Substitutions in a nanobody against a Chloroflexota PIN domain protein

The target is a PIN domain-containing protein from Chloroflexota.

Target sequence: MNDRPPIFVDTGPWIGLMDPRDQWRNDAEREMATLNQQGRILVTTNWVLAEAYTGLVDRISRAAIARLRAMVYESSLIKVVRIDEFIEIAAWRKFLRYDDKDVSMTDCTSFAVMEQFGLNMAFTFDEHFRQVGFLALPQIDQE

Starting nanobody, numbered sequentially along the chain: DVQLVESGGGLVQPGGSLRLSCAASESIVSNFAMAWYRQGPGEQRELVAVILINGNTRYADSVKGRFTISRDNAKNMVYLLMSNLRPEDTAVYYCNRFLYGPWGQGTQVTVSS

All structures and binding outcomes here are predictions from computer models, not measurements.

Round 1. Asn56Phe + Arg97His alters two binder loops. In CDR2, Asn56 rests against target Phe86, and in CDR3, Arg97 forms a salt bridge with target Asp3. The variant ranks far worse than the starting design and has no reliably modelled pose. Histidine, shorter and mostly uncharged, is probably a poor partner for aspartate, though either substitution could be responsible.

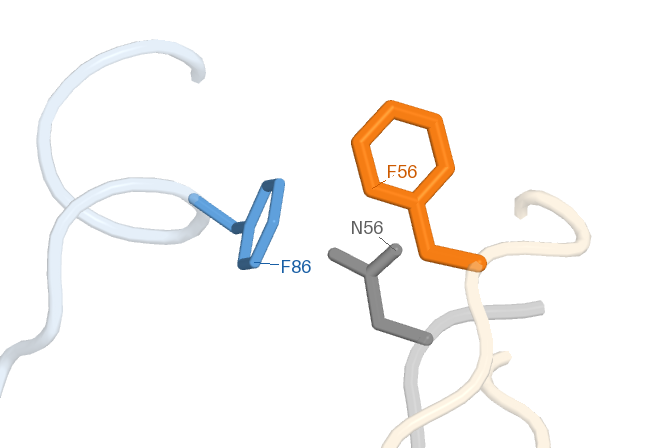
Asn56Phe beside target Phe86, with the old side chain gray, the new one orange and target residues blue, as in all the close-ups. Dashes in these pictures mark polar contacts in a single prediction; some don't hold up in repeat predictions, and the text doesn't count them.

Round 2. Asn31Ser + Arg58Thr replaces a CDR1 residue that grazes target Gly118 and a CDR2 arginine that hydrogen-bonds to the backbone of target Arg82 and pairs with target Asp84. Predicted binding is greatly reduced, and the binder's placement is uncertain. Threonine lacks arginine's reach and charge, making it the likelier cause.

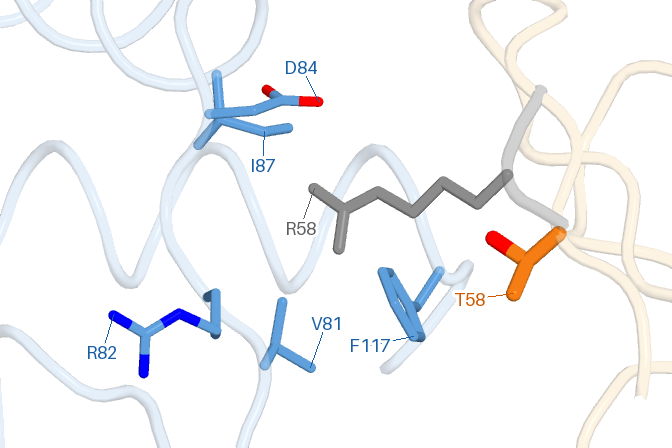
Arg58Thr with target Val81, Arg82, Asp84, Ile87 and Phe117.

Round 3. Ala33Leu enlarges a CDR1 side chain that lies against target Phe117, on a helix. The variant is predicted to bind much more weakly, with no dependable pose. Alanine already reaches the ring, so there may be no room for a larger side chain.

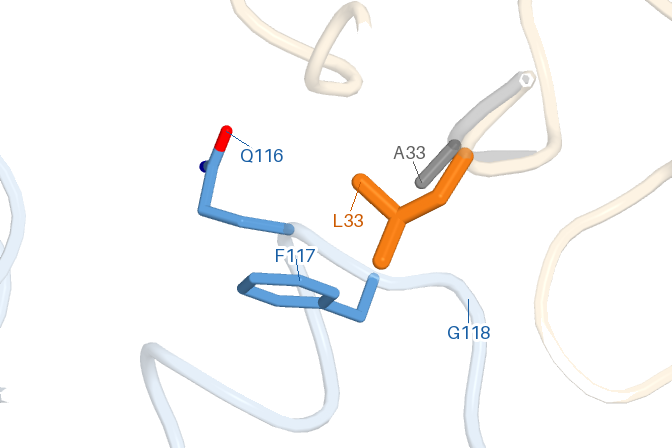
Ala33Leu, overlaid on the earlier design's pose, with target Gln116, Phe117 and Gly118.

Round 4. Arg97Ser + Leu99Arg changes the binder's salt-bridge partner for target Asp3 and a CDR3 leucine that contacts target Pro6, Ile41 and Lys79. The pair scores far below the running best, still the starting design, and yields no convincing complex. Serine cannot form the salt bridge, while Arg99 would bring positive charge to a largely nonpolar patch beside a lysine. Either could be costly.

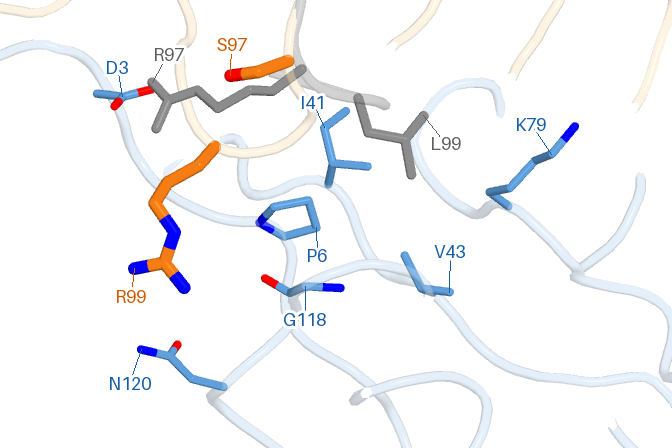
Arg97Ser + Leu99Arg, overlaid on the earlier design's pose, with target Asp3, Pro6, Ile41, Val43, Lys79, Gly118 and Asn120.

Round 5. Arg97Met, on its own, puts a long neutral side chain in place of the arginine paired with target Asp3. Predicted binding is sharply reduced, and the model settles on no clear pose. Length alone is evidently not enough, which suggests that arginine's charged, hydrogen-bonding tip matters.

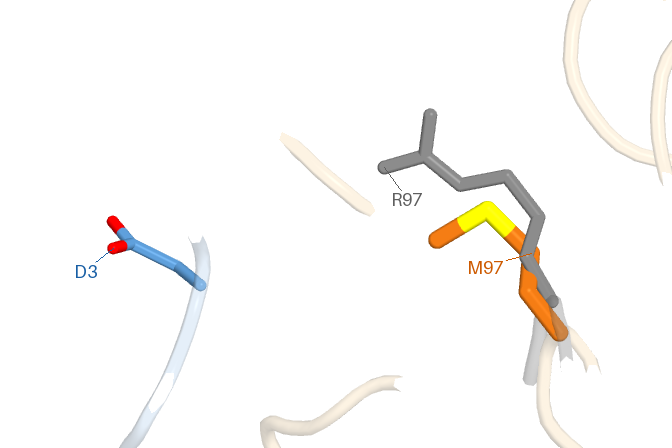
Arg97Met with target Asp3.

Round 6. Leu99Phe places an aromatic ring where the binder's leucine meets target Pro6, Ile41 and Lys79. This variant is predicted to bind more tightly and becomes the running best. Phe99 keeps the contacts with Ile41 and Lys79, though not Pro6, and neighbouring binder Phe98 now reaches target Val81. The broad ring probably covers this surface better, including the hydrocarbon stem of the lysine.

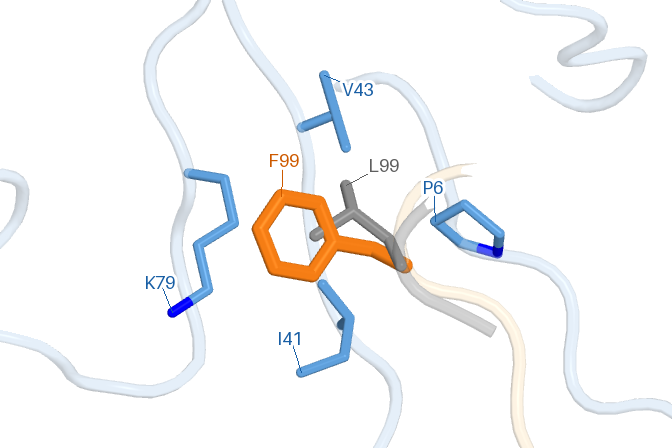
Leu99Phe with target Pro6, Ile41, Val43 and Lys79.

Round 7. Leu52Gly + Phe99Trp removes a CDR2 side chain lying against target Gln116 and Phe117 and enlarges the ring that contacts target Ile41 and Lys79. The result ranks far worse than the running best, with no trustworthy pose. Glycine may leave a gap and loosen its loop, or tryptophan may be too bulky; the two effects cannot be separated.

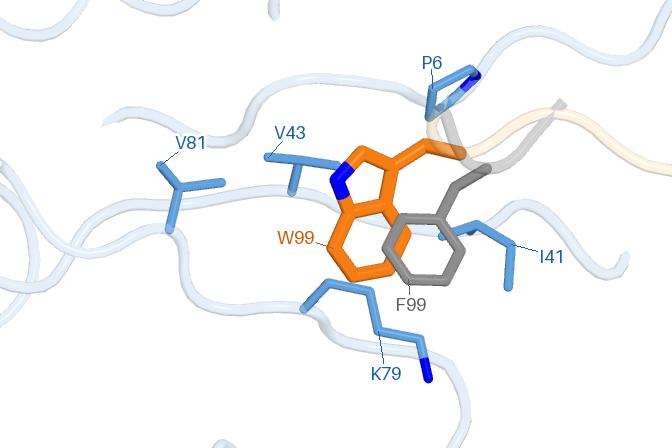
Phe99Trp, overlaid on the earlier design's pose, with target Pro6, Ile41, Val43, Lys79 and Val81.

Round 8. Ile53Lys + Pro102Ile involves both CDR2 and CDR3. Binder Ile53 lies against target Gln116 and shares a backbone-to-backbone hydrogen bond with it, while Pro102 contacts target Met1. The variant is predicted to bind far more weakly and cannot be placed with confidence. Lysine could still make the backbone bond, so lost side-chain packing or an altered CDR3 shape is a more plausible explanation.

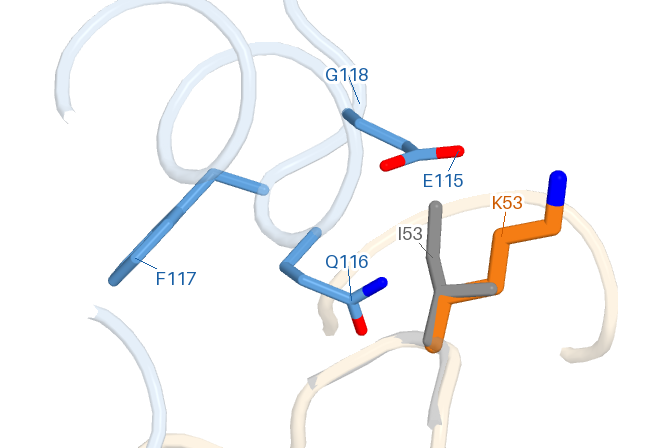
Ile53Lys with target Glu115, Gln116, Phe117 and Gly118.

Round 9. Phe98Asn + Gly101Arg replaces a CDR3 ring that contacts target Val43, Val81 and Phe117, and a glycine that brushes target Asn2, Asp3 and Arg4. It scores far below the running best, and no reliable pose emerges. A small polar amide is probably ill suited to three hydrophobic neighbours, and the added arginine may also crowd the target's N-terminal segment.

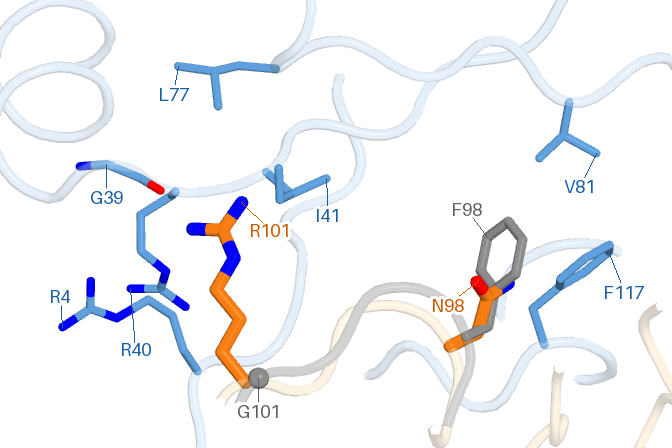
Phe98Asn + Gly101Arg with target Arg4, Gly39, Arg40, Ile41, Leu77, Val81 and Phe117.

Round 10. Phe32Asn + Phe98Met exchanges two binder rings: Phe32 in CDR1, which only grazes target Gly118, and Phe98, which contacts target Val43, Val81 and Phe117. Predicted binding is improved, and both substitutions join Leu99Phe in the running best. Asn32 has no consistent target contact, and Met98 keeps only Phe117. Binder Phe99, however, gains target Pro6, Val43 and Phe117 while giving up Ile41. Flexible methionine may let that ring settle further into the patch, although neither substitution is tested alone. The salt bridge from binder Arg97 to target Asp3 also disappears, so its loss may not fully explain round 5.

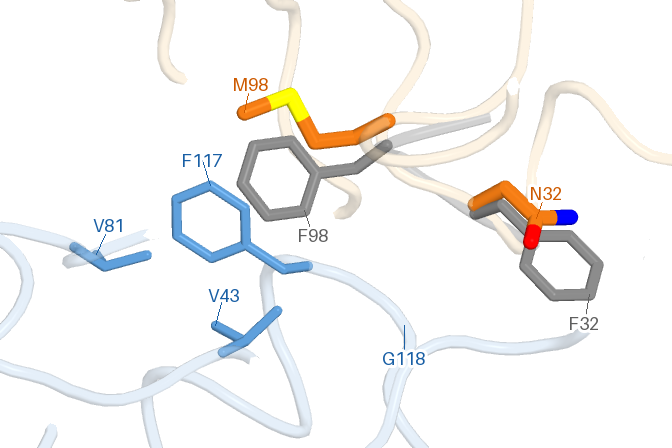
Phe32Asn + Phe98Met with target Val43, Val81, Phe117 and Gly118.

Round 11. Ala33Pro + Pro102Glu changes the binder alanine against target Phe117 and the proline that now just skims target Met1. The variant ranks far worse. Pro33 still contacts Phe117, and Glu102 hydrogen-bonds to the backbone of target Asn2, but both Glu102 and binder Asp1 sit close to the like charge of target Asp3. Binder Asn54 and Gly101 lose backbone hydrogen bonds to target Gln116 and Asn2, respectively, and binder Tyr100 leaves target Pro5. Charge repulsion is a likely contributor, and proline may also strain CDR1.

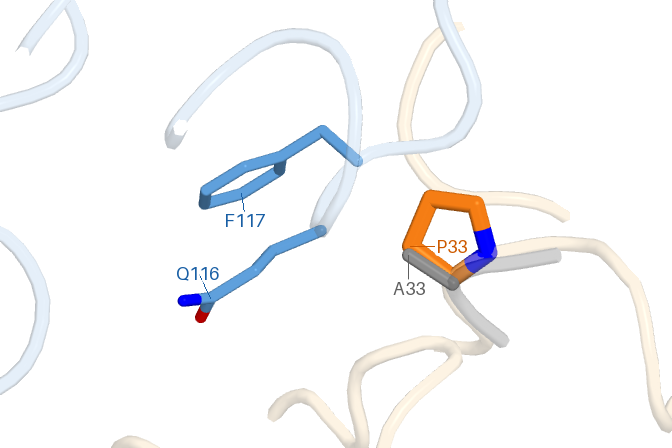
Ala33Pro with target Gln116 and Phe117.

Round 12. Gly101Asn adds a side chain to a binder residue whose backbone hydrogen-bonds to that of target Asn2. Predicted binding is essentially unchanged, and the substitution is not kept. Asn101 loses that bond and only brushes target Ile41. Binder Arg97 regains its salt bridge with target Asp3, while binder Asn54 loses its backbone hydrogen bond to target Gln116. The gains and losses appear to cancel.

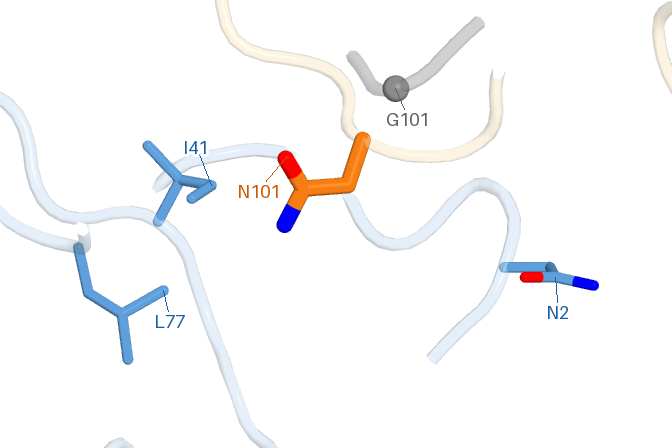
Gly101Asn with target Asn2, Ile41 and Leu77.

Round 13. Ile53Ala + Asn54Asp alters two adjacent CDR2 residues, both of which lie against target Gln116 and hydrogen-bond to it. Predicted binding is greatly reduced, leaving the pose in doubt. Alanine offers less packing surface, and aspartate trades an amide that can donate hydrogen bonds for a negative charge. Either might weaken the modelled hold on this helix.

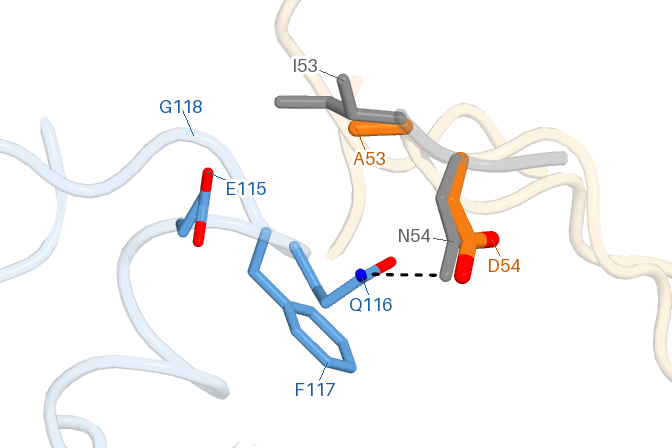
Ile53Ala + Asn54Asp with target Glu115, Gln116, Phe117 and Gly118.

Round 14. Phe99Val + Pro102Met shrinks the binder side chain that spans target Pro6, Val43, Lys79 and Phe117, and replaces the proline at the fringe of target Met1. The pair scores far below the running best, without a credible pose. Given how much more of the target Phe99 touches, the valine is the stronger suspect.

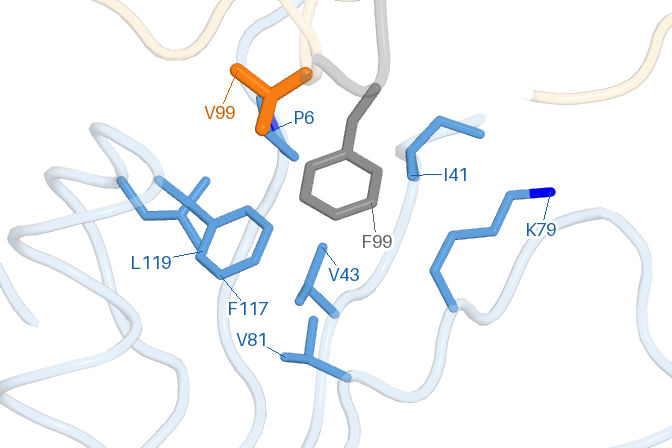
Phe99Val, overlaid on the earlier design's pose, with target Pro6, Ile41, Val43, Lys79, Val81, Phe117 and Leu119.

Round 15. Phe99Val alone removes the same ring from target Pro6, Val43, Lys79 and Phe117, leaving binder Pro102 in place. It too is predicted to bind far more weakly, with no well-defined pose. This substitution is therefore enough to account for round 14. Valine is hydrophobic but probably too short to span the patch.

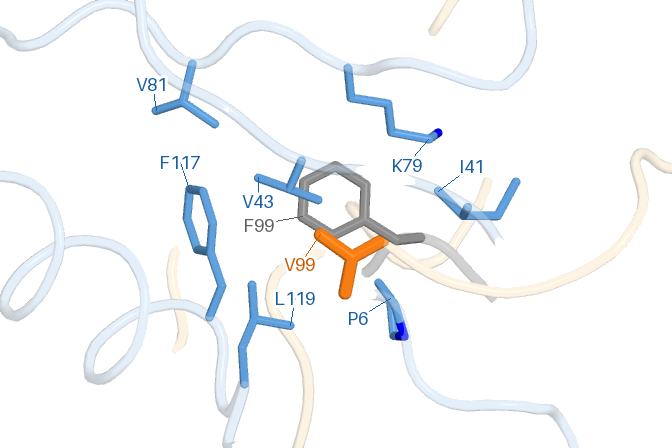
Phe99Val with target Pro6, Ile41, Val43, Lys79, Val81, Phe117 and Leu119.

Round 16. Leu52Ser + Arg58Gly shortens two CDR2 residues. Leu52 lies against target Gln116 and Phe117, and Arg58 engages the backbone of target Arg82 and the charge of target Asp84. The variant ranks far worse, and its placement is unreliable. Lost nonpolar packing and lost polar anchoring are both plausible causes, in line with rounds 7 and 2, though neither position is ever changed alone.

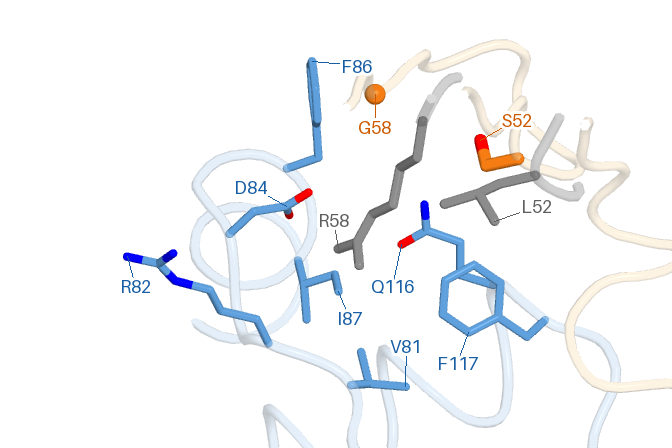
Leu52Ser + Arg58Gly with target Val81, Arg82, Asp84, Phe86, Ile87, Gln116 and Phe117.

Round 17. Gly101Asn + Pro102Asn replaces the binder glycine bonded to the backbone of target Asn2 and the proline that skims target Met1. This variant is predicted to bind more tightly and becomes the running best. As in round 12, Asn101 only brushes target Ile41, and binder Asn54 loses its backbone hydrogen bond to target Gln116. Asn102 now rests against target Asp3. Since Gly101Asn alone makes no clear difference, the gain points to Pro102Asn, at least alongside Asn101. A neutral amide can probably sit beside Asp3 without the repulsion that glutamate meets.

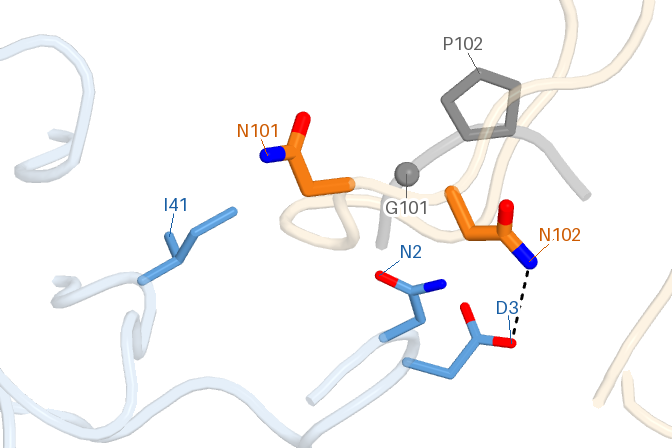
Gly101Asn + Pro102Asn with target Asn2, Asp3 and Ile41.

Round 18. Phe99Asp + Asn102Pro replaces the binder ring, now contacting target Pro6, Val43, Lys79, Val81 and Phe117, and restores proline where Asn102 meets target Asp3. Predicted binding is severely reduced, and no firm pose is found. Proline is tolerated next to Asn101 in round 12, so aspartate likely causes most of the drop. Even with Lys79 nearby, a short, charged side chain seems a poor match for this nonpolar surface.

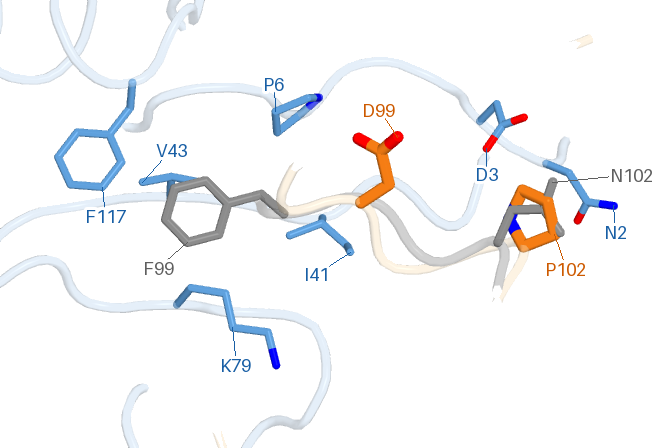
Phe99Asp + Asn102Pro, overlaid on the earlier design's pose, with target Asn2, Asp3, Pro6, Ile41, Val43, Lys79 and Phe117.

The best design overall is that of round 17, carrying Phe32Asn + Phe98Met + Leu99Phe + Gly101Asn + Pro102Asn. It ranks far better than the starting nanobody, and its interface is predicted with confidence.

Final sequence: DVQLVESGGGLVQPGGSLRLSCAASESIVSNNAMAWYRQGPGEQRELVAVILINGNTRYADSVKGRFTISRDNAKNMVYLLMSNLRPEDTAVYYCNRMFYNNWGQGTQVTVSS

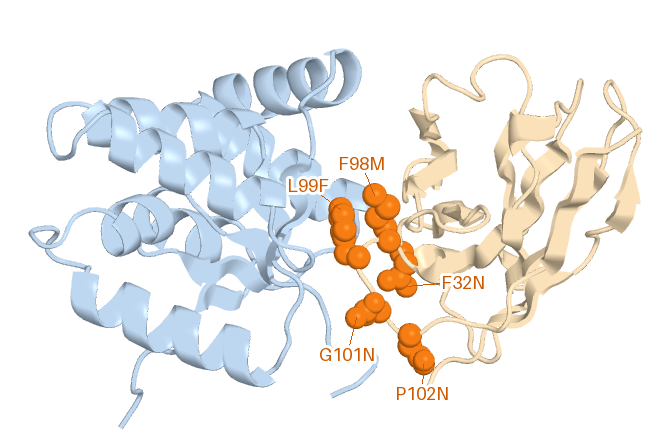
The whole final complex, with the target pale blue, the binder pale orange and the side chains that differ from the start as orange spheres.

Against this target, the predictions favor nonpolar cover for Phe117 and the adjoining patch of Pro6, Val43, Val81 and the stem of Lys79. Binder position 99 does best with phenylalanine, which outranks leucine and valine. Around target Phe117, the favored binder residues are a small alanine at 33, leucine at 52 and a hydrophobic side chain such as methionine at 98.

The predictions also favor keeping binder Ile53 and Asn54 against target Gln116, and Arg58 against target Asp84 and the Arg82 backbone, though the evidence comes from paired substitutions. Near the target's N-terminus, they favor Arg97, which pairs with Asp3 in the final model, and a neutral Asn102 alongside Asn101. Binder Tyr100 contacts target Asp3, Pro5 and Pro6 but is never varied.

The clearest things to avoid, on these predictions, are extra bulk at binder position 33, a short side chain at 99 and the loss of arginine at 97. With less certainty, they also argue against charge at 99, a polar residue at 98, shortening 52 or 58, and placing an acidic residue next to target Asp3.